The target is a DUF2283 domain-containing protein from Bacillus badius.

Target sequence: MKKTSQITYDSFAEMGYFYLLSPLADDILSTEELDHNDEIMLDIGRQVPIIGIEFEGETAKKIAPFSGKNKIFKEIVLNSGETIFSFRLSDLPSKQSVKHKNIDSVVFHFADNNYQEFSGIDIIDIKLYLKEYLIQQNNDNTYI

Starting antibody Fv, numbered sequentially along each chain: VH: QVQLQQSGPELEKPGASVKISCKASGYTTTIRFLNWVKQSHGKSLEWIGLIATSSRKSSYNQKFRGKATLTVDKSSSTAYMDLLSLTSEDSAVYFCARRFFFYNVRNYWGSGTPVTVSS VL: DIELTQSPAIMSASPGEKVTMTCSASSSIDWIHWYQQKSGTSPKRWIYDIAAYFSGVPGRFSGSGSGNSYSLTISSVEAEDDATYYCQQASDIFTTFGSGTKVEIK

Predicted complex (target, then binder):
């Protein structure tokens, strides 16, 4: 039966949700539109910058195939040497990115110049988030 | 904190209609997914329905079809419920409750709007 | 439609007593949530996903159950626990609230 997955989609409401933190582990201080794309709303937390993301419209439909999935981020080392947690919907390169004006730790990527083709999320300040929640761990593959 | 401001108390005559508003304020500037709930004096909570701003679809408890109509104005972040053909059985406090997470895991409730239908 | 029936409808307790209230579903459900409502106020989120706490909920509250039967327990009641407690089923787009248990503290 339905548990709260990291990604959910409600076909009646035509809305998606993407958890960055285990459900209800923090309080939501505010909900704010992402600059350049009003189909993406950010739930701002006290302990983490963004608890989760609400999606609507055509953007919500893009995340719908991921409904029910967990631990979908990957650990990536950038050319700068920095490590981030990264999620992508496809292999298409990012053409535009945007952050909340007061939050540098999470970046939203788009595969087009007009911020319409949402393509992924990067978590830059990985210390604020739980790797075990976001990333598949190899210890599910036993050495026993 | 998330706050939902509801319109003030209503006193109406039988047969009238009333329009109740629910507006996000404080830390929250928008309403994306909203439940409406009735509570008659001394009674339990009754779910009336929900409205999603994205699809503009509403889902109703069958008991309230034809009684309640849910709408939303995205530009003002205000949701409305119209109650039609009021009777004394409609006298209650009406709550709006914002759903952040699907499956009603987190609801932030409005202050409530008392509606009294005189005899 | 799923019906949620709470028992008892009303109970009295003295400070320090353990109280348990139940929520029975007309058919099997996966998840249940609990709300606390004090007289003259809106309901507050209390327990979610059967046993998990919202921020600020005292540790004396605990939830349990599965299938058709769920419980909310207060291990040692305090005067501030005087309220009505509602269960809610949230596994579908249709929402159902329980009948409520009113807890009166002497």
């Amino acid at each position: 039966m339905k548990k709260t997955s990291q990604i959910t989609y409600d076909s009646f409401a035509e809305m998606g949700y993407f958890y960055l933190l285990s459900p209800l582990a923090d309080d939501i201080l505010s909900t704010e539109e992402l600059d350049h794309n009003d189909e993406i709303m950010l739930d701002i937390g006290r302990q983490v910058p963004i608890i989760g993301i609400e999606f609507e419209g055509e953007t919500a439909k893009k995340i719908a195939p991921f409904s029910g999935k967990n631990k979908i981020f990957k650990e990536i080392v950038l050319n700068s040497g920095e490590t981030i947690f990264s999620f992508r919907l496809s292999d298409l390169p990012s053409k535009q990115s945007v952050k909340h004006k007061n939050i540098d730790s999470v970046v939203f990527h788009f595969a087009d110049n007009n911020y319409q083709e949402f393509s992924g999320i990067d978590i830059i300040d990985i210390k604020l988030y739980l790797k075990e929640y976001l990333i598949q761990q190899n210890n599910d593959n036993t050495y026993i | 904190q998330v706050q939902l401001q509801q319109s003030g108390p209503e006193l109406e005559k039988p047969g009238a209609s009333v329009k109740i508003s629910c507006k996000a304020s404080g830390y929250t500037t928008t309403i994306r997914f909203l439940n409406w709930v009735k509570q008659s004096h001394g009674k339990s909570l009754e779910w009336i329905g929900l409205i999603a701003t994205s699809s503009r679809k509403s889902s109703y408890n069958q008991k309230f079809r034809g009684k309640a109509t849910l709408t939303v104005d995205k530009s003002s972040s205000t949701a409305y419920m119209d109650l039609l053909s009021l009777t004394s059985e409609d006298s209650a406090v009406y709550f709006c409750a914002r759903r952040f997470f699907f499956y009603n895991v987190r609801n932030y409730w409005g202050s409530g709007t008392p509606v009294t239908v005189s005899s | 439609d799923i019906e949620l029936t709470q028992s008892p409808a009303i109970m009295s307790a003295s400070p320090g007593e353990k109280v348990t209230m139940t929520c029975s579903a007309s058919s099997s459900i996966d998840w249940i949530h609990w709300y606390q409502q004090k007289s003259g106020t809106s309901p507050k989120r209390w327990i979610y996903d059967i046993a998990a706490y919202f921020s600020g909920v005292p540790g004396r509250f605990s939830g349990s159950g599965s299938g058709n039967s769920y419980s909310l327990t207060i291990s040692s009641v305090e005067a501030e626990d005087d309220a009505t407690y509602y269960c809610q089923q949230a596994s579908d787009i249709f929402t159902t609230f329980g009948s409520g248990t009113k807890v009166e503290i002497k």

All structures and outcomes here are computed predictions, not measurements.

## Variant 1: CDR-H1 and CDR-L3

What happens if the starting design takes two swaps, heavy-chain T to R at position 30 and light-chain I to Y at position 93?

Prediction: The pair is computed to be favorable and becomes the reference.

The binder repositions. R30 keeps threonine's contact with target M41 and adds a salt bridge to E33. Y93 still meets target F12, but unlike isoleucine it also hydrogen-bonds to D10. Both suit an acidic surface, though their contributions cannot be separated.

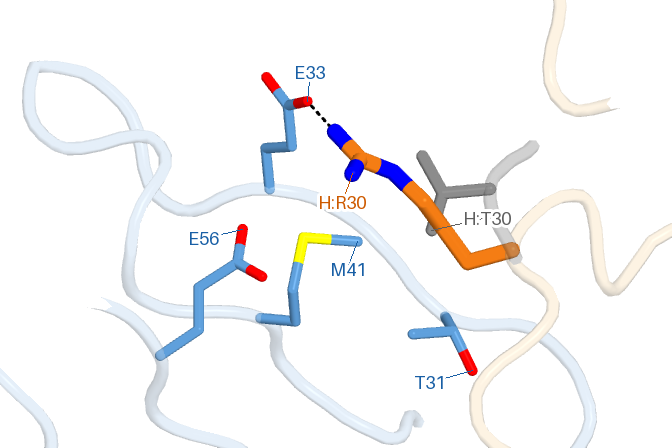
Heavy-chain T30R near target T31, E33, M41 and E56, with the old side chain gray, the new one orange and target residues blue. Here and below, any dashes link polar atoms that lie close in one sampled model; some don't hold up in repeat predictions, and the text doesn't count them.

## Variant 2: Two leucines

Does it matter if the heavy chain changes Y to L at position 27 and F to L at position 101?

Prediction: The swaps are predicted to be neutral, and the reference stands.

L27 touches target S30, as tyrosine did. In CDR-H3, L101 loses the ring's contacts with target D10, M15, G16 and Y17. The binder shifts, and a new salt bridge from heavy-chain R99 to target D10 may help compensate.

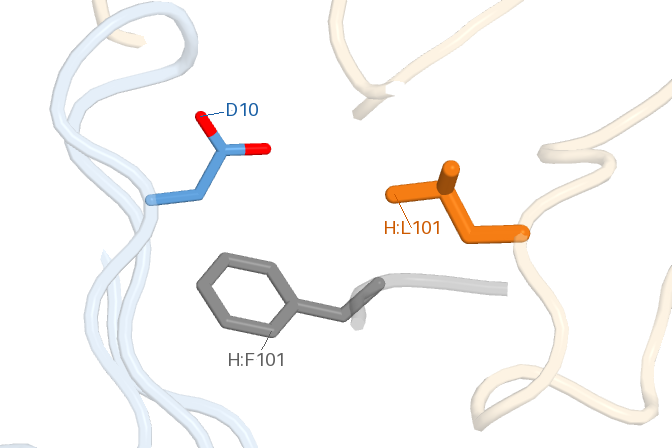
Heavy-chain F101L near target D10, with the old binder superimposed on the new pose.

## Variant 3: Positions 33 and 93

What follows from heavy-chain F to L at position 33 with light-chain Y to M at position 93?

Prediction: This is a poorer predicted binder and is set aside.

In CDR-H1, L33 only grazes target A13, where phenylalanine rested. M93 has no hydroxyl to offer target D10 and also loses F12. As the binder moves, CDR-H2 contacts with target F12 and A13 disappear too, suggesting that one or both rings help seat it on this loop.

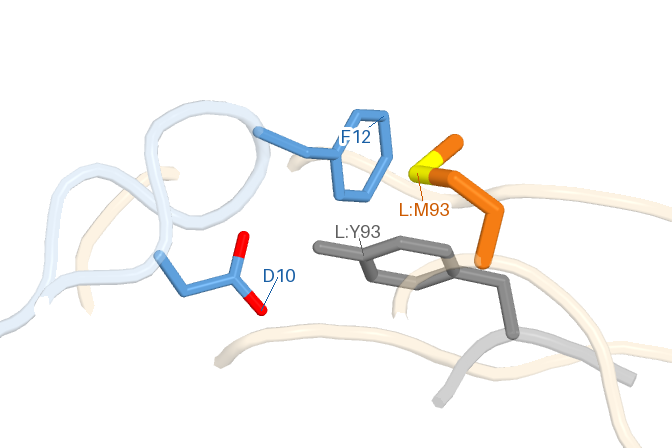
Light-chain Y93M near target D10 and F12.

## Variant 4: Across the heavy-chain loops

How does the heavy chain fare with T to N at position 28, T to S at position 29, S to N at position 55 and F to V at position 101?

Prediction: It ranks higher, and all four swaps carry forward.

N28 turns a glancing contact with target T31 into a hydrogen bond and reaches I28. S29, like threonine, makes no lasting contact. N55 hydrogen-bonds to the target backbone at F12 and A13, much as serine did. V101 retains only target M15 from the ring's contacts. The amides may help, but no swap is isolated.

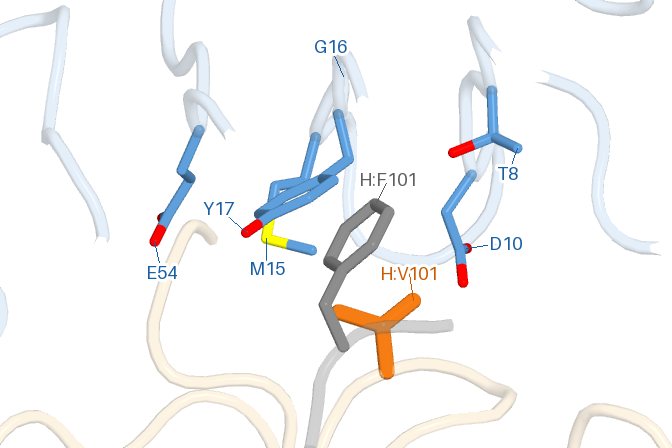
Heavy-chain F101V near target D10, M15, G16 and Y17.

## Variant 5: A charge in CDR-H3

What does heavy-chain F to R at position 100 do alone?

Prediction: The swap is predicted to be beneficial and joins the reference.

Phenylalanine lay against target I28, whereas arginine forms salt bridges with target D43 and E54. Heavy-chain R32 and R30 give up their respective bridges to those residues. Position 100 thus seems a better place from which to pair a positive charge with these carboxylates.

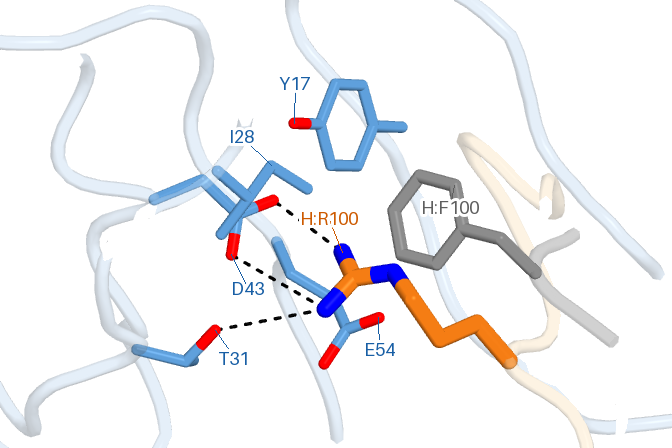
Heavy-chain F100R near target I28, T31, D43 and E54.

## Variant 6: CDR-H1 and CDR-H2

What about heavy-chain I to A at position 31 with K to R at position 57?

Prediction: The result is a better predicted binder, our new reference.

A31 touches target M15, which isoleucine did not reliably do, so a smaller side chain may let the loop approach. R57 lies against target F12, as lysine did, and its flat guanidinium could suit that ring. Either swap might account for the gain.

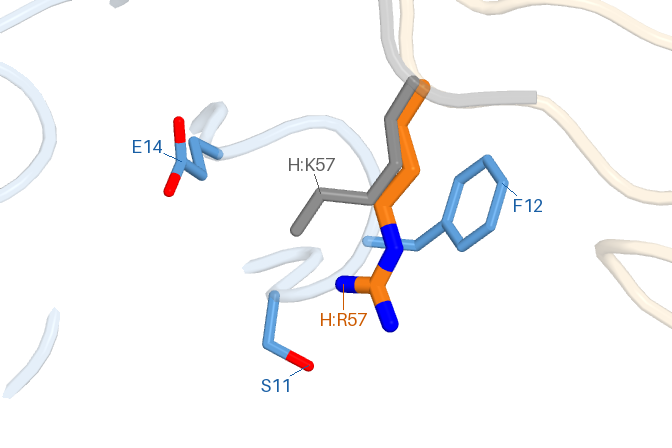
Heavy-chain K57R near target S11, F12 and E14.

## Variant 7: Positions 54 and 102

Where do heavy-chain S to H at position 54 and F to I at position 102 leave the design?

Prediction: It ranks far lower, so neither swap is kept.

H54 keeps target M15 and trades serine's hydrogen bond to the A13 backbone for one to E56. F102 covered target T8, D10, M15, G16 and Y17, while I102 meets only Y19. A flat ring probably fits over the glycine better than a branched chain, although histidine may share the blame.

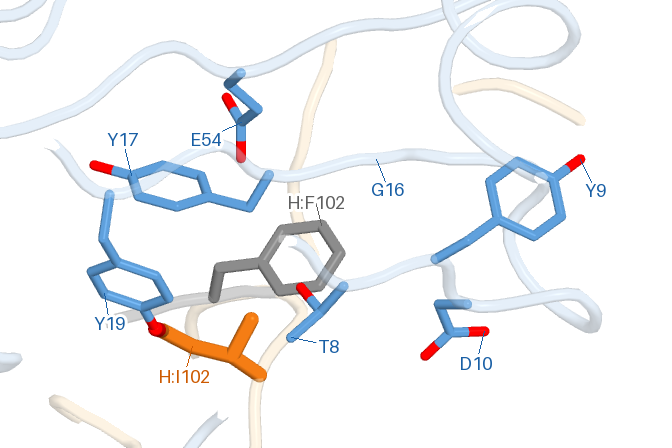
Heavy-chain F102I near target T8, D10, G16, Y17 and Y19.

## Variant 8: CDR-H2 and CDR-H3

Suppose the heavy chain takes S to A at position 54, S to D at position 58, S to N at position 59 and Y to D at position 103. What then?

Prediction: The set is computed to be unfavorable and is dropped.

A54 keeps target M15 but cannot hydrogen-bond through its side chain to A13. D58 and N59 meet target F12 much as the serines did. Y103 nestled among target Y19, L24, I28 and I51 and hydrogen-bonded to the L24 and D26 backbone, whereas D103 merely brushes L24.

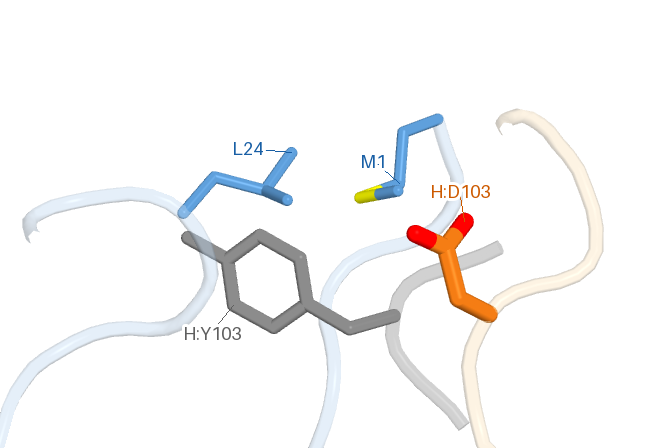
Heavy-chain Y103D near target M1 and L24, with the old binder superimposed on the new pose.

## Variant 9: Position 103 alone

What does heavy-chain Y to D at position 103 do by itself?

Prediction: It is predicted to be deleterious, and the reference is unchanged.

Tyrosine's nonpolar contacts and hydrogen bonds again give way to a faint touch on target L24. Aspartate seems too short and polar for this largely hydrophobic patch. This swap could explain the previous decline, though that does not prove its companions harmless.

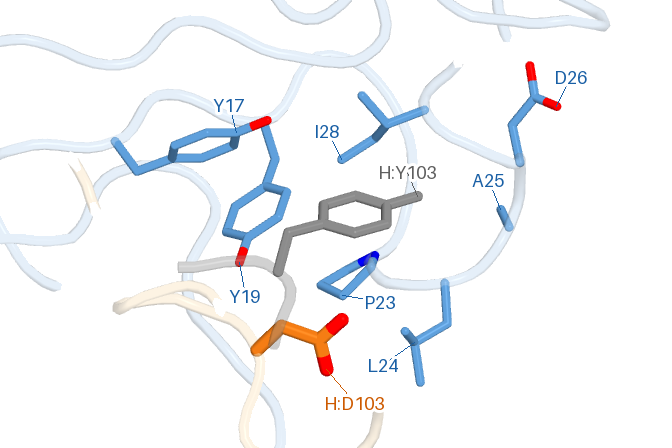
Heavy-chain Y103D near target Y19, L24, D26 and I28.

## Variant 10: CDR-L1

What is the effect of light-chain W to L at position 31?

Prediction: The ranking is essentially unchanged, and tryptophan stays.

Tryptophan rested against target M1 and K2, and the smaller leucine holds neither. Light-chain D49 also loses target M1. These contacts with the target's N-terminus apparently contribute little.

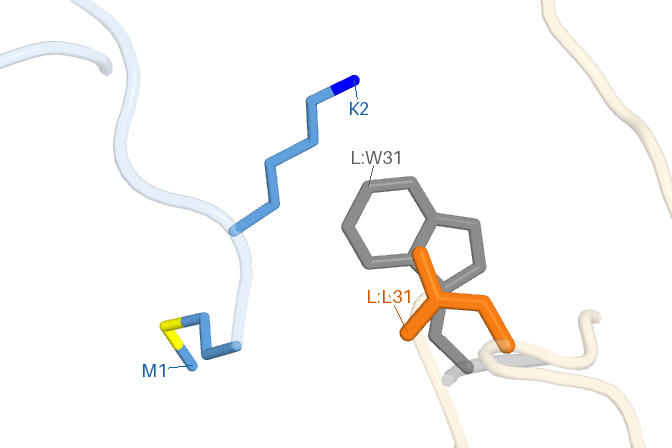
Light-chain W31L near target M1 and K2.

## Variant 11: Two tyrosines

How do heavy-chain Y to R at position 27 and Y to S at position 103 compare with the reference?

Prediction: They give a poorer predicted binder and are discarded.

R27 loses tyrosine's contact with target S30. S103 gives up target Y19, L24, I28 and I51, along with the backbone hydrogen bonds. That echoes the short aspartate at 103, though R27 may contribute.

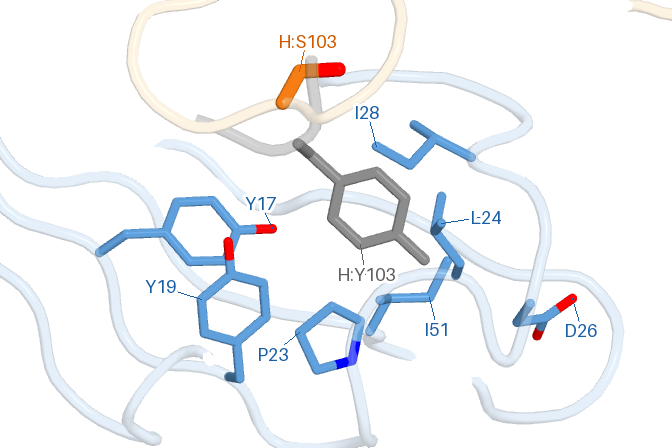
Heavy-chain Y103S near target Y19, L24, I28 and I51.

## Variant 12: Positions 32 and 91

What comes of heavy-chain R to I at position 32 with light-chain S to A at position 91?

Prediction: The variant ranks higher and becomes the reference.

I32 gives up arginine's salt bridge to target E54 and makes no persistent contact. Light-chain position 91 stays off the target before and after. Their own contacts do not explain the gain. Nearby, however, heavy-chain S29 now hydrogen-bonds to target E54, and N28 to the T31 backbone, so CDR-H1 may settle better.

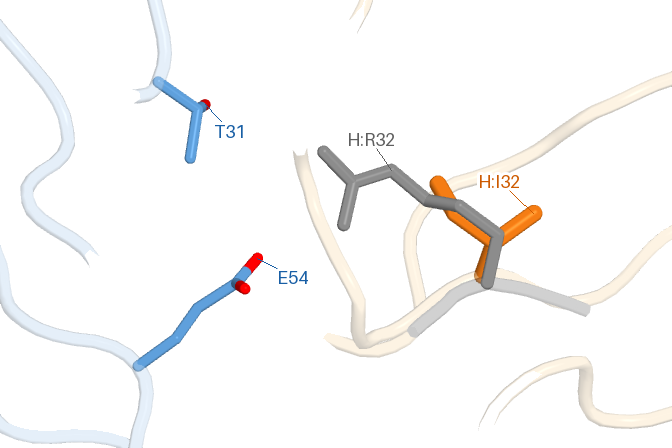
Heavy-chain R32I near target T31 and E54.

## Variant 13: Two serines

What happens with heavy-chain N to S at position 28 and light-chain W to S at position 31?

Prediction: Together they are computed to be neutral and are not adopted.

S28 preserves asparagine's hydrogen bond to the target T31 backbone, with less packing, so a small polar residue seems sufficient. Light-chain S31 loses tryptophan's contact with target K2, again at little apparent cost.

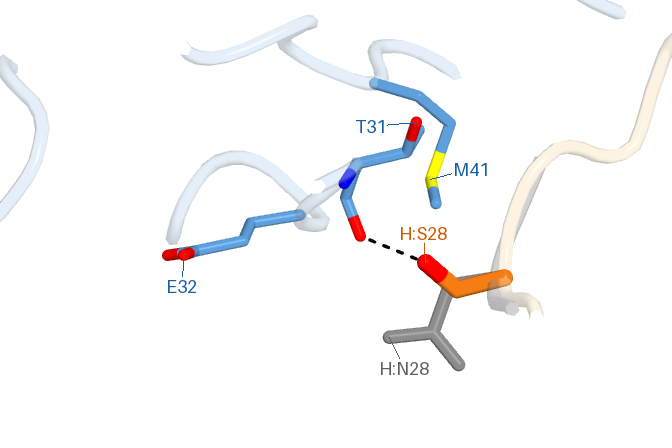
Heavy-chain N28S near target T31, E32 and M41.

## Variant 14: Positions 33 and 57

How does the complex respond to heavy-chain F to P at position 33 and R to K at position 57?

Prediction: The pair is computed to be strongly unfavorable and is dropped.

The antibody docks differently. Position 33 leaves target F12 and A13 for M15, and position 57 leaves F12 for E14. Earlier references carried lysine, so proline is the likelier cause: it removes the aromatic ring and constrains the backbone.

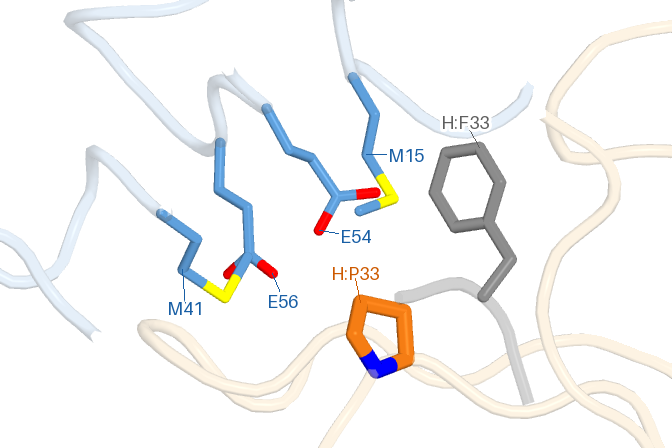
Heavy-chain F33P near target M15, M41, E54 and E56, with the old binder superimposed on the new pose.

## Variant 15: CDR-H2 and CDR-L2

What results from heavy-chain L to E at position 50 with light-chain D to N at position 49?

Prediction: The variant ranks lower, leaving the reference in place.

E50 loses leucine's contact with target F12, as does neighboring heavy-chain A52. N49 loses aspartate's contact with target M1. Since losing M1 mattered little earlier, placing a carboxylate where leucine met a nonpolar ring is the more plausible problem.

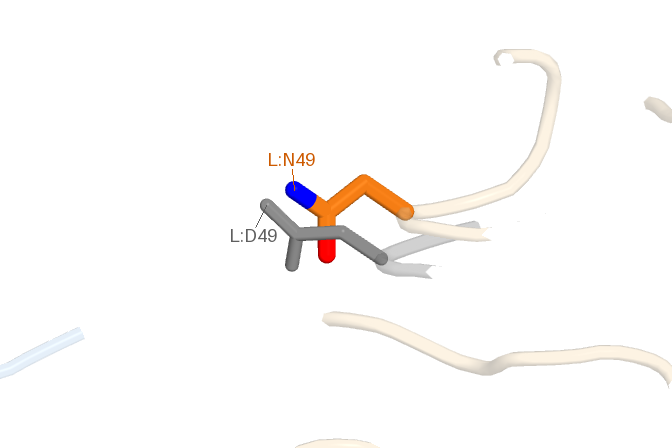
Light-chain D49N, with the old binder superimposed on the new pose and no target residue near enough to draw.

## Variant 16: CDR-H3 and CDR-L1

What about heavy-chain Y to E at position 103 with light-chain W to P at position 31?

Prediction: The swaps are predicted to be neutral, and the reference stands.

E103 exchanges tyrosine's contacts with target Y19, P23, I28 and I51 for one with L24, while light-chain P31 loses target K2. Glutamate's extra length, or a new salt bridge from heavy-chain R106 to target D27, may compensate. The reference has also changed since aspartate and serine were tried, so the comparison is imperfect.

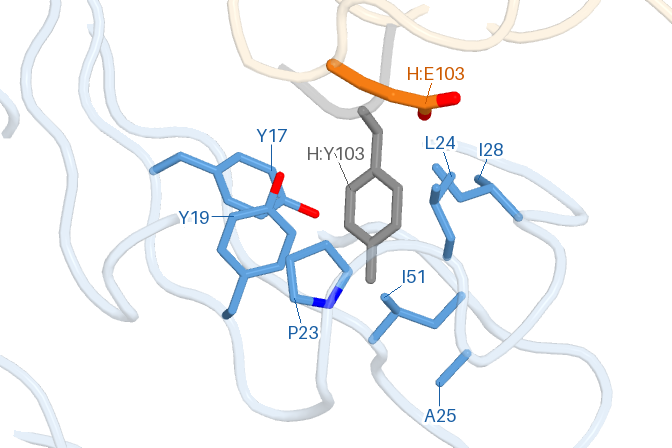
Heavy-chain Y103E near target Y19, P23, L24, I28 and I51.

## What the predictions favor

Variant 12 is the best design overall and a far better predicted binder than the start.

Final sequence: VH: QVQLQQSGPELEKPGASVKISCKASGYNSRAIFLNWVKQSHGKSLEWIGLIATSNRRSSYNQKFRGKATLTVDKSSSTAYMDLLSLTSEDSAVYFCARRRVFYNVRNYWGSGTPVTVSS VL: DIELTQSPAIMSASPGEKVTMTCSASSSIDWIHWYQQKSGTSPKRWIYDIAAYFSGVPGRFSGSGSGNSYSLTISSVEAEDDATYYCQQAADYFTTFGSGTKVEIK

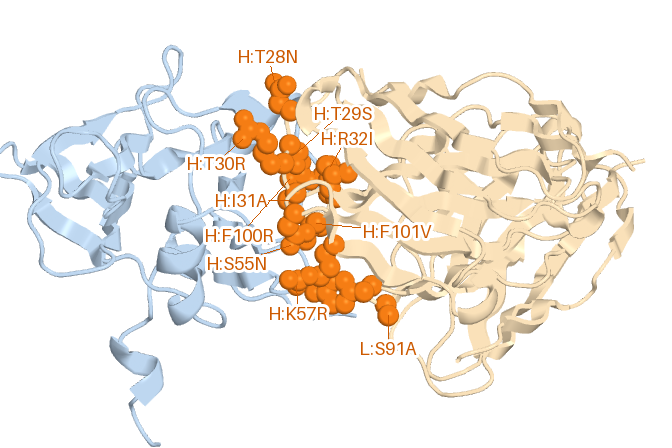
The whole final complex, with the target pale blue, the binder pale orange and side chains that differ from the start as orange spheres.

The predictions favor surrounding target F12 and A13 with nonpolar surfaces, supplied by heavy-chain F33, L50 and A52 and light-chain Y93, whose hydroxyl also reaches target D10. Heavy-chain R57 lies alongside, and polar S54 and N55 hydrogen-bond to that loop's backbone. Aromatic heavy-chain F102 covers target M15 through Y17.

The target's acidic residues suit well-placed arginines: heavy-chain R100 for D43 and E54, and R30 for E33 and E56. Only R100 was isolated as a gain, and the arginine at 32 appears dispensable. Small polar residues at heavy-chain 28 and 29 suit target T31, while heavy-chain 101 needs no ring and light-chain 31 tolerates varied side chains.

At heavy-chain 103, the predictions favor tyrosine over short polar residues, although glutamate was tolerated in one pairing. They also caution against losing the rings at heavy-chain 33 and 102 or light-chain 93, or putting an acid at heavy-chain 50, though each of those swaps was tried only alongside another.